# Reshaping a minibinder for a BppU N-terminal domain-containing protein

Our target was a bacterial BppU N-terminal domain-containing protein, possibly just one domain of it: MTITEKQLGQARENSTNAVSVYSPGASTNTIIKTIVLCNTSGASATYRLFCDDNGTTYTEVTALAWDVVLPADSVVQIDGFITMNDATGNFAYRSSVANAITITLFGAEIT

Our starting point was this 68-residue minibinder: SDEELFYIFGFVYMESKGDVDAVVEEMLKYASKERLIRVLKRALKNLPPGFAKKEREFLEAVIKRLEQ

Backbone model:
């Protein structure tokens, strides 16, 4: 058993669509421990977070956060215990303003 | 380390599909009851209210079983 602590993924999406930030590799057990969202745009925006453990469904059904306000030039850190162990699964986010919110995921991959 | 122990806990959780008794039994092979309670309570304290409700409830259940 090997535990690799790392940045799991990072994105700053130039759209308002939900996009995958992280998907586990084959035979990989992942714990997402920390989510950092930083609004670098100078305009207020909202974010949604999704975890579909075996697909790409980014709706209320898989939502971890839905239209949460992140003020201009603000940051939020969310500590959690989000587990993923299926290579078809996706952790995703969206911003209400294109190119506004950088998301960074930290945690561990266990192989 | 305590962080490594927490990640092992997450792995055991995924392998046991959230069975509280199975997780407790397996985790006691890695650390003392007292150390596990300390690590899990720290993790529980760091969870935001209203976020990860399922995970919060699981952590609470494991801690309660360890304290018995």
């Amino acid at each position: 058993m090997t535990i690799t602590e790392k940045q799991l993924g990072q994105a700053r999406e130039n759209s308002t669509n939900a996009v995958s930030v992280y998907s586990p590799g084959a035979s990989t057990n992942t714990i997402i421990k920390t989510i950092v969202l930083c609004n670098t745009s100078g305009a207020s925006a909202t974010y949604r977070l999704f975890c579909d453990d075996n697909g790409t469904t980014y709706t209320e059904v898989t939502a971890l956060a839905w239209d949460v306000v992140l003020p201009a030039d603000s940051v939020v850190q969310i500590d959690g215990f989000i587990t993923m162990n299926d290579a078809t699964g996706n952790f995703a986010y969206r911003s209400s303003v294109a190119n506004a919110i950088t998301i960074t995921l930290f945690g561990a991959e266990i192989t | 380390s305590d962080e490594e122990l927490f990640y092992i806990f997450g792995f055991v959780y995924m392998e046991s599909k959230g069975d509280v008794d199975a997780v407790v039994e397996e985790m006691l092979k890695y650390a003392s009851k007292e150390r596990l309670i300390r690590v899990l309570k720290r993790a529980l304290k760091n969870l935001p209210p209203g976020f990860a409700k399922k995970e919060r409830e699981f952590l609470e259940a494991v801690i309660k079983r360890l304290e018995q």

The site lay mostly on the target's strands. Hydrophobic residues such as I3, I31, I78, F81 and I110 shared that surface with the charged E5 and K33 and the polar N29 and T83.

The binder's first helix made much of the contact. Its Y7 rested against target I3, E5, I31, K33, G107 and A108, while its F11 and M14 reached toward target N29. A binder loop carrying L47, P48 and F51 covered the region around target I78 and G80. Binder F6, F9, Y13 and E55 gathered around target F81.

A script chose the substitutions, and each candidate was built on the running best and compared with it. All structures and binding effects here were computed, and none has been tested by experiment.

## Candidate 1: E4I and A43M

We began with E4I in the first helix and A43M in the third, and the pair was predicted to bind more tightly. Position 4 only grazed target I3, whether as glutamate or isoleucine. A43 had made no consistent contact, but the longer methionine reached target F81. Elsewhere, binder F6 picked up target I31 and K33, and binder Y7 formed a hydrogen bond to target E5.

A flexible, nonpolar methionine suits an aromatic ring, so it was a plausible source of the gain, although neither substitution was tested alone. Both went into the running best.

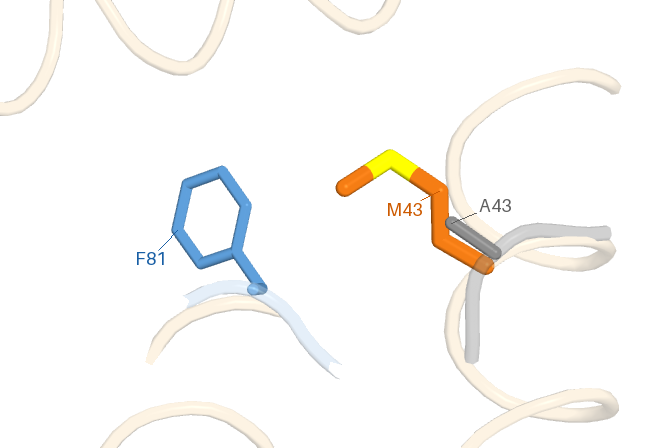
A43M beside target F81, with the old side chain in gray, the new one in orange and the target's residue in blue. These views use one predicted model apiece and draw its polar contacts as dashes; the discussion ignores those that don't recur across predictions.

## Candidate 2: P48R

P48R, in the binder's loop, left predicted binding about the same. Arginine lay against target I78 as proline had, and added a backbone-to-backbone hydrogen bond with target D79. Unlike proline, it has a backbone NH available for such a bond. Binder F51 also gained contact with target I35. These additions brought no clear benefit, and proline stayed.

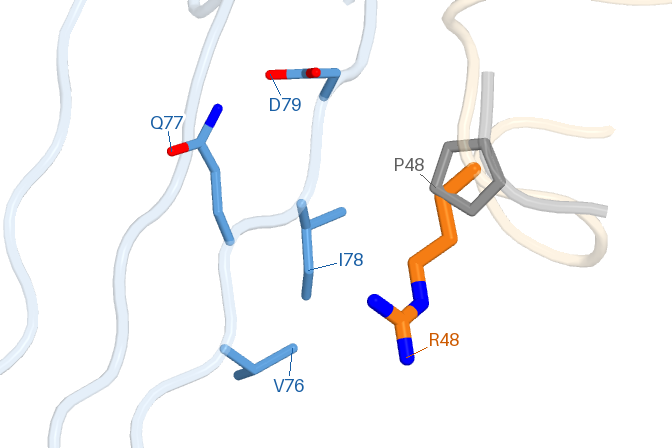
P48R with target V76, Q77, I78 and D79.

## Candidate 3: F11W and E55F

With F11W in the first helix and E55F in the fourth, the binder was predicted to bind far more weakly. Tryptophan met the same target residues as the phenylalanine before it, M1, N29 and I110, and position 55 still lay on target F81. The contacts therefore did not explain the drop. One or both rings may have been too bulky. Neither substitution was kept.

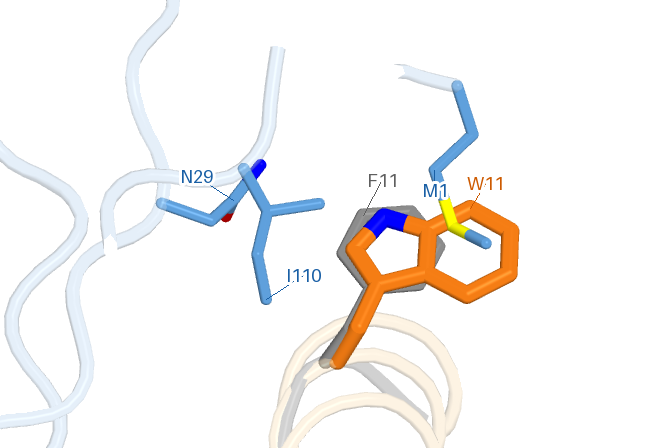
F11W with target M1, N29 and I110.

## Candidate 4: F51L

The loop substitution F51L was expected to make little difference. Phenylalanine had touched target L64, I78 and I82, and leucine held on to L64 and I78 while losing I82. A smaller hydrophobic side chain apparently covered enough of this patch. With nothing gained, the running best retained F51.

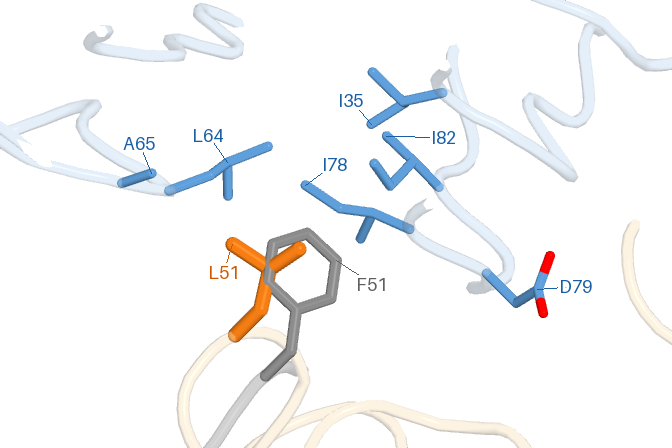
F51L among target residues including L64, I78 and I82.

## Candidate 5: Y7F, F51M and E55A

Together, Y7F, F51M and E55A were expected to hurt binding. Phenylalanine at position 7 kept the tyrosine's neighbors and added target K33, but without a hydroxyl it lost the hydrogen bond to target E5. Methionine at 51 gave up target I82, alanine at 55 still touched target F81, and binder M14 lost target I31.

Since leucine at 51 had shed I82 at little cost, the missing hydrogen bond was a more likely suspect, though this candidate could not separate the causes. We set it aside.

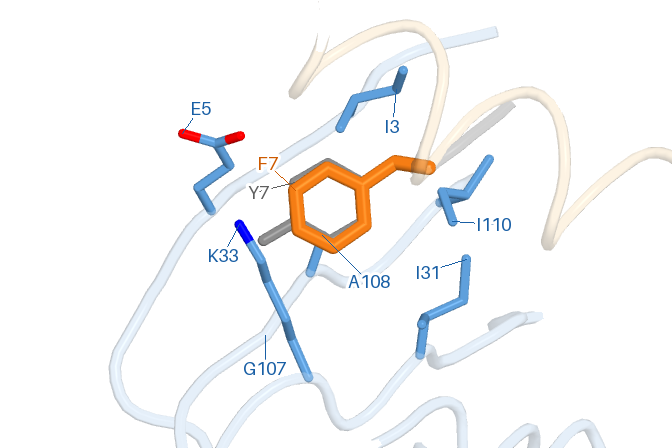
Y7F with nearby target residues, including I3, E5, I31 and K33.

## Candidate 6: F6E, Y7I and Y13R

Much weaker binding was predicted for F6E, Y7I and Y13R, all in the first helix. The model could not place this binder reliably, so we could reason only from what had been removed. F6 had covered target I31, K33 and F81, Y7 had spanned the patch around target I3 and bonded to E5, and Y13 had rested on target F81 and T83. Stripping out these rings while putting charges near F81 probably disrupted too much nonpolar surface. The running best stood.

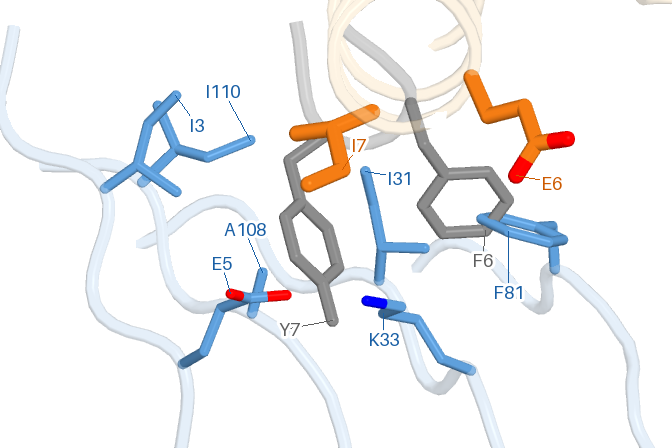
Y7I and F6E with target residues including I3, E5, I31, K33 and F81.

## Candidate 7: Y7M, I8E and F51H

The combination of Y7M, I8E and F51H was expected to hurt severely. Here, too, no dependable bound arrangement emerged. Methionine could not reproduce the tyrosine's hydrogen bond to target E5. Glutamate put a charge where I8 had brushed target M1 and I3, and histidine brought polarity to the hydrophobic patch of target L64, I78 and I82. Any of these could have contributed, and none was carried forward.

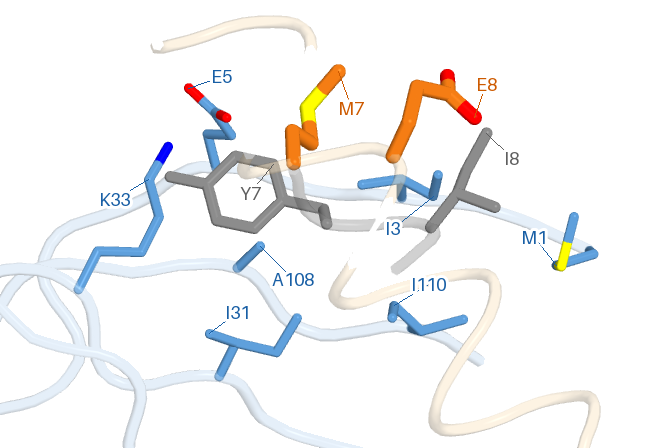
Y7M and I8E with target residues including M1, I3, E5 and I31.

## Candidate 8: P48Y

P48Y was predicted to make the binder bind more tightly. Tyrosine kept the proline's contact with target I78, extended to target V76, and made the backbone hydrogen bond with target D79. Binder F51 again reached target I35.

Arginine had supplied that same bond and the I35 contact without a clear gain. The distinguishing feature was thus the ring lying across both V76 and I78, which probably accounted for the benefit. Y48 joined the running best.

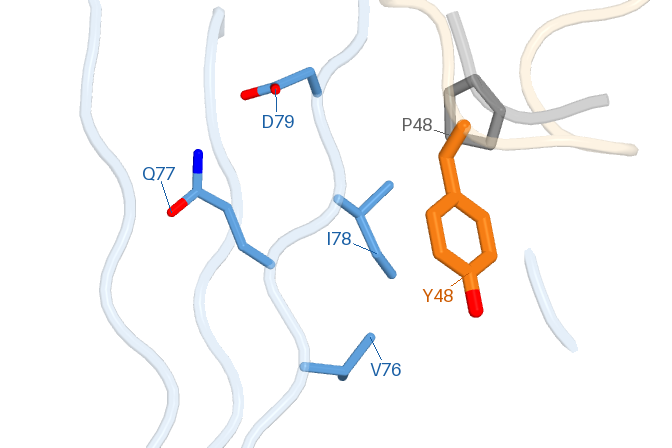
P48Y with target V76, Q77, I78 and D79.

## Candidate 9: F6A, F11L and E55M

Next came F6A, F11L and E55M, which as a group were expected to help. Alanine at 6 gave up target I31 and K33 and only skimmed F81. Leucine at 11 kept target N29 and I110 but lost M1. Methionine at 55 stayed on target F81, replacing a charge with a nonpolar partner for that ring. Binder Y7 gained a hydrogen bond to target K33 and lost target G107, while binder Y13 left target F81.

So a design could give up contacts and still improve, perhaps because smaller side chains let the helix sit more comfortably. This candidate could not apportion the credit, and all three substitutions were carried forward.

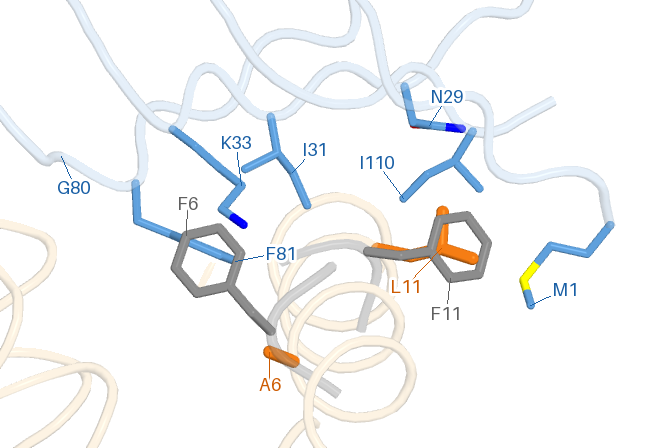
F11L and F6A with target residues including N29, I31, K33, F81 and I110.

## Candidate 10: A6F

Restoring phenylalanine with A6F gave a binder predicted to bind more weakly. The ring pressed against target K33 and F81, where alanine had hardly reached, but binder Y7 lost both its packing and its hydrogen bond with K33. The larger residue may have competed with its neighbor for room. This single substitution showed that the predictions preferred alanine in this background, and A6 remained.

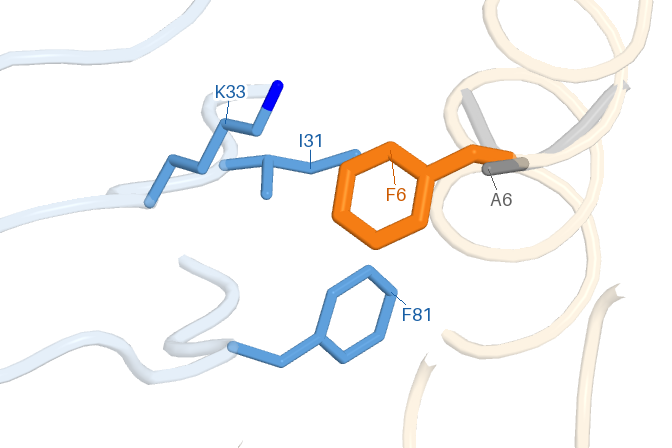
A6F with target I31, K33 and F81.

## Candidate 11: G10E and M14E

For G10E and M14E, both in the first helix, the prediction was a large loss of binding. The complex could not be modeled with any certainty. G10 had faced target I31, F81 and T83 with only light contact, and M14 had lain along target N29, T83, M84 and N85. A glutamate at 10 may have lacked room, and either new charge may have been costly to bury. We kept the glycine and the methionine.

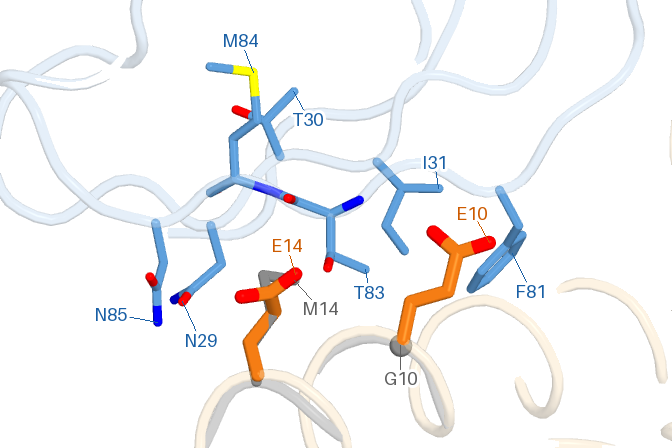
M14E and G10E, with the variant laid onto the earlier design's pose, near target residues including N29, I31, F81 and T83.

## Candidate 12: N46D

N46D, in the third helix, was expected neither to help nor to hurt appreciably. Both side chains made only glancing contact with target D79, perhaps too little for the added negative charge to matter. Binder Y7 lost its hydrogen bond to target K33, which suggested that this bond was not essential. The running best was unchanged.

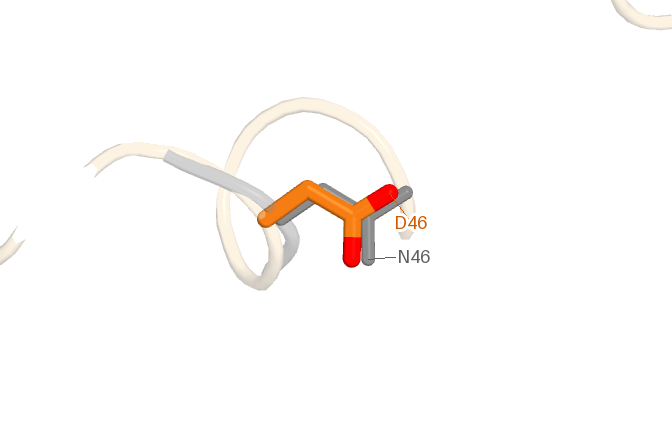
N46D, with no target residue close enough to be drawn.

## Candidate 13: Y48W

Enlarging the loop's ring with Y48W was predicted to weaken binding greatly. Tryptophan kept target I78 and the backbone bond with target D79 but lost target V76, and binder Y7 lost its hydrogen bond to target K33. Those losses did not account for so large a drop, since proline and arginine had also missed V76. The broader ring may simply have fitted poorly. Tyrosine stayed.

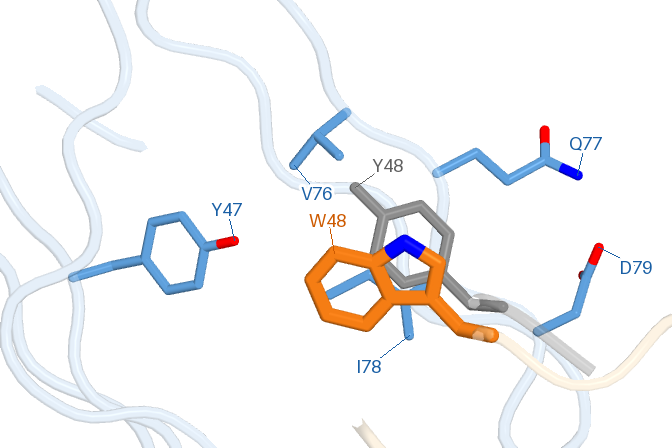
Y48W with target residues including V76, I78 and D79.

## Candidate 14: I4W

Predicted binding hardly moved with I4W. Isoleucine had made no lasting contact from this position in the first helix, whereas tryptophan reached target M1 and I3. Contact at this edge of the site seemed to be worth little, and I4 was retained.

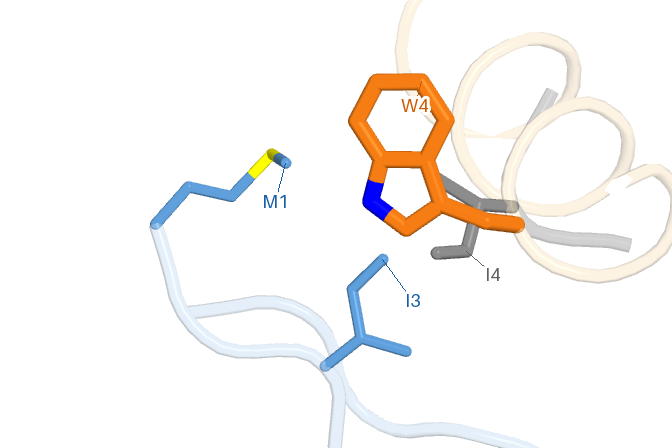
I4W with target M1 and I3.

## Candidate 15: Y7E, L11K and M55Q

A binder carrying Y7E, L11K and M55Q was predicted to bind much more weakly. Glutamate at 7 formed a salt bridge with target K33, but it also placed a negative charge near target E5, to which tyrosine had hydrogen-bonded. Lysine at 11 kept target I110 and traded N29 for M1. Glutamine at 55 exchanged packing on target F81 for hydrogen bonds to that residue's backbone and to target T83. Binder Y48 also lost target V76.

The new polar interactions apparently could not repay the charge repulsion and the lost nonpolar packing. All three substitutions were dropped.

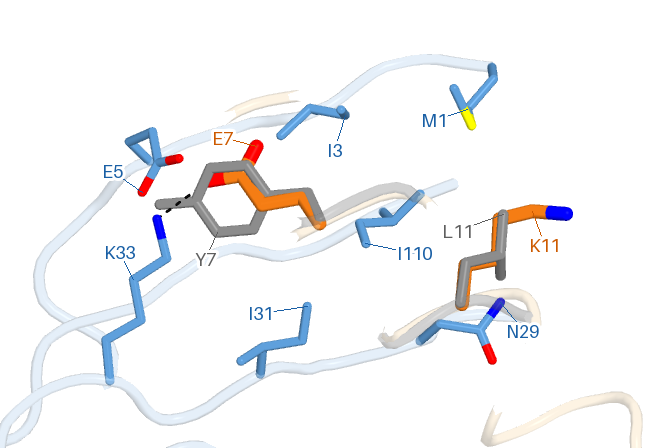
Y7E and L11K with target residues including E5, N29, K33 and I110.

## Candidate 16: E3L

E3L, near the start of the first helix, was expected to help. The binder's glutamate had sat close to the like charge of target E5. Leucine removed that pairing and settled against target K33, whose long side chain offers a nonpolar surface. Relief of repulsion, added packing or both could explain the gain, and L3 entered the running best.

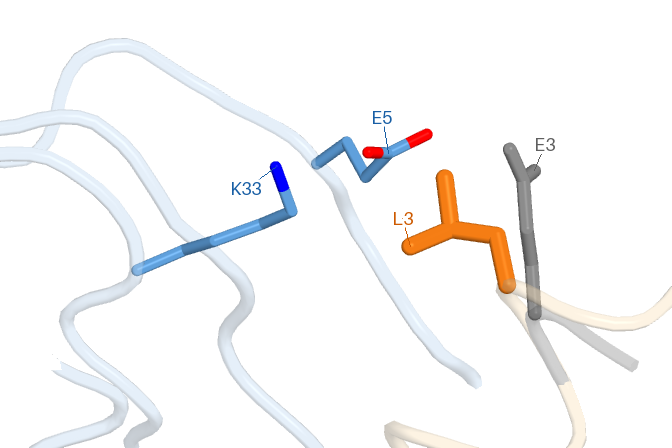
E3L with target E5 and K33.

## The resulting design

Candidate 16 was the best overall, with this sequence: SDLILAYIFGLVYMESKGDVDAVVEEMLKYASKERLIRVLKRMLKNLYPGFAKKMREFLEAVIKRLEQ

It carried E3L, E4I, F6A, F11L, A43M, P48Y and E55M. It was predicted to bind far more tightly than the starting design, and its interface was modeled with confidence.

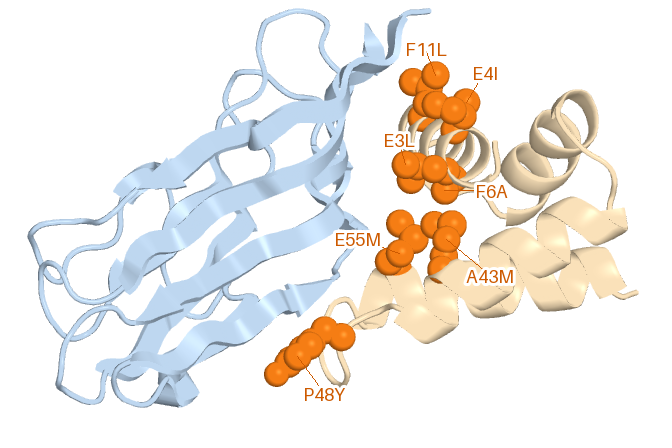
The whole final complex, with the target in pale blue, the binder in pale orange and the side chains that differ from the start as orange spheres.

## What this target wants from a binder

Along the binder's first helix, the predictions favored tyrosine at 7, packed against target I3, I31, K33 and A108 and hydrogen-bonded to E5. Every replacement fared worse, although always alongside other substitutions. They also favored leucine over glutamate at 3 and alanine over phenylalanine at 6. The best design had leucine at 11 against target I110, glycine at 10, and Y13 and M14 against target T83.

In the loop, the predictions favored tyrosine at 48, spanning target V76 and I78, and a hydrophobic residue at 51, where phenylalanine and leucine did about equally well. Methionines at 43 and 55 flanked target F81, each having arrived as part of a favorable combination. Binder positions 4 and 46 were tolerant of the substitutions tried there.

The predictions argued against negative charge near target E5, against tryptophan at 48, and against combinations that put charges into the packed face of the first helix or larger rings at 11 and 55. Overall, they favored nonpolar side chains sized to their surroundings, with the two tyrosines carrying the interface from helix and loop.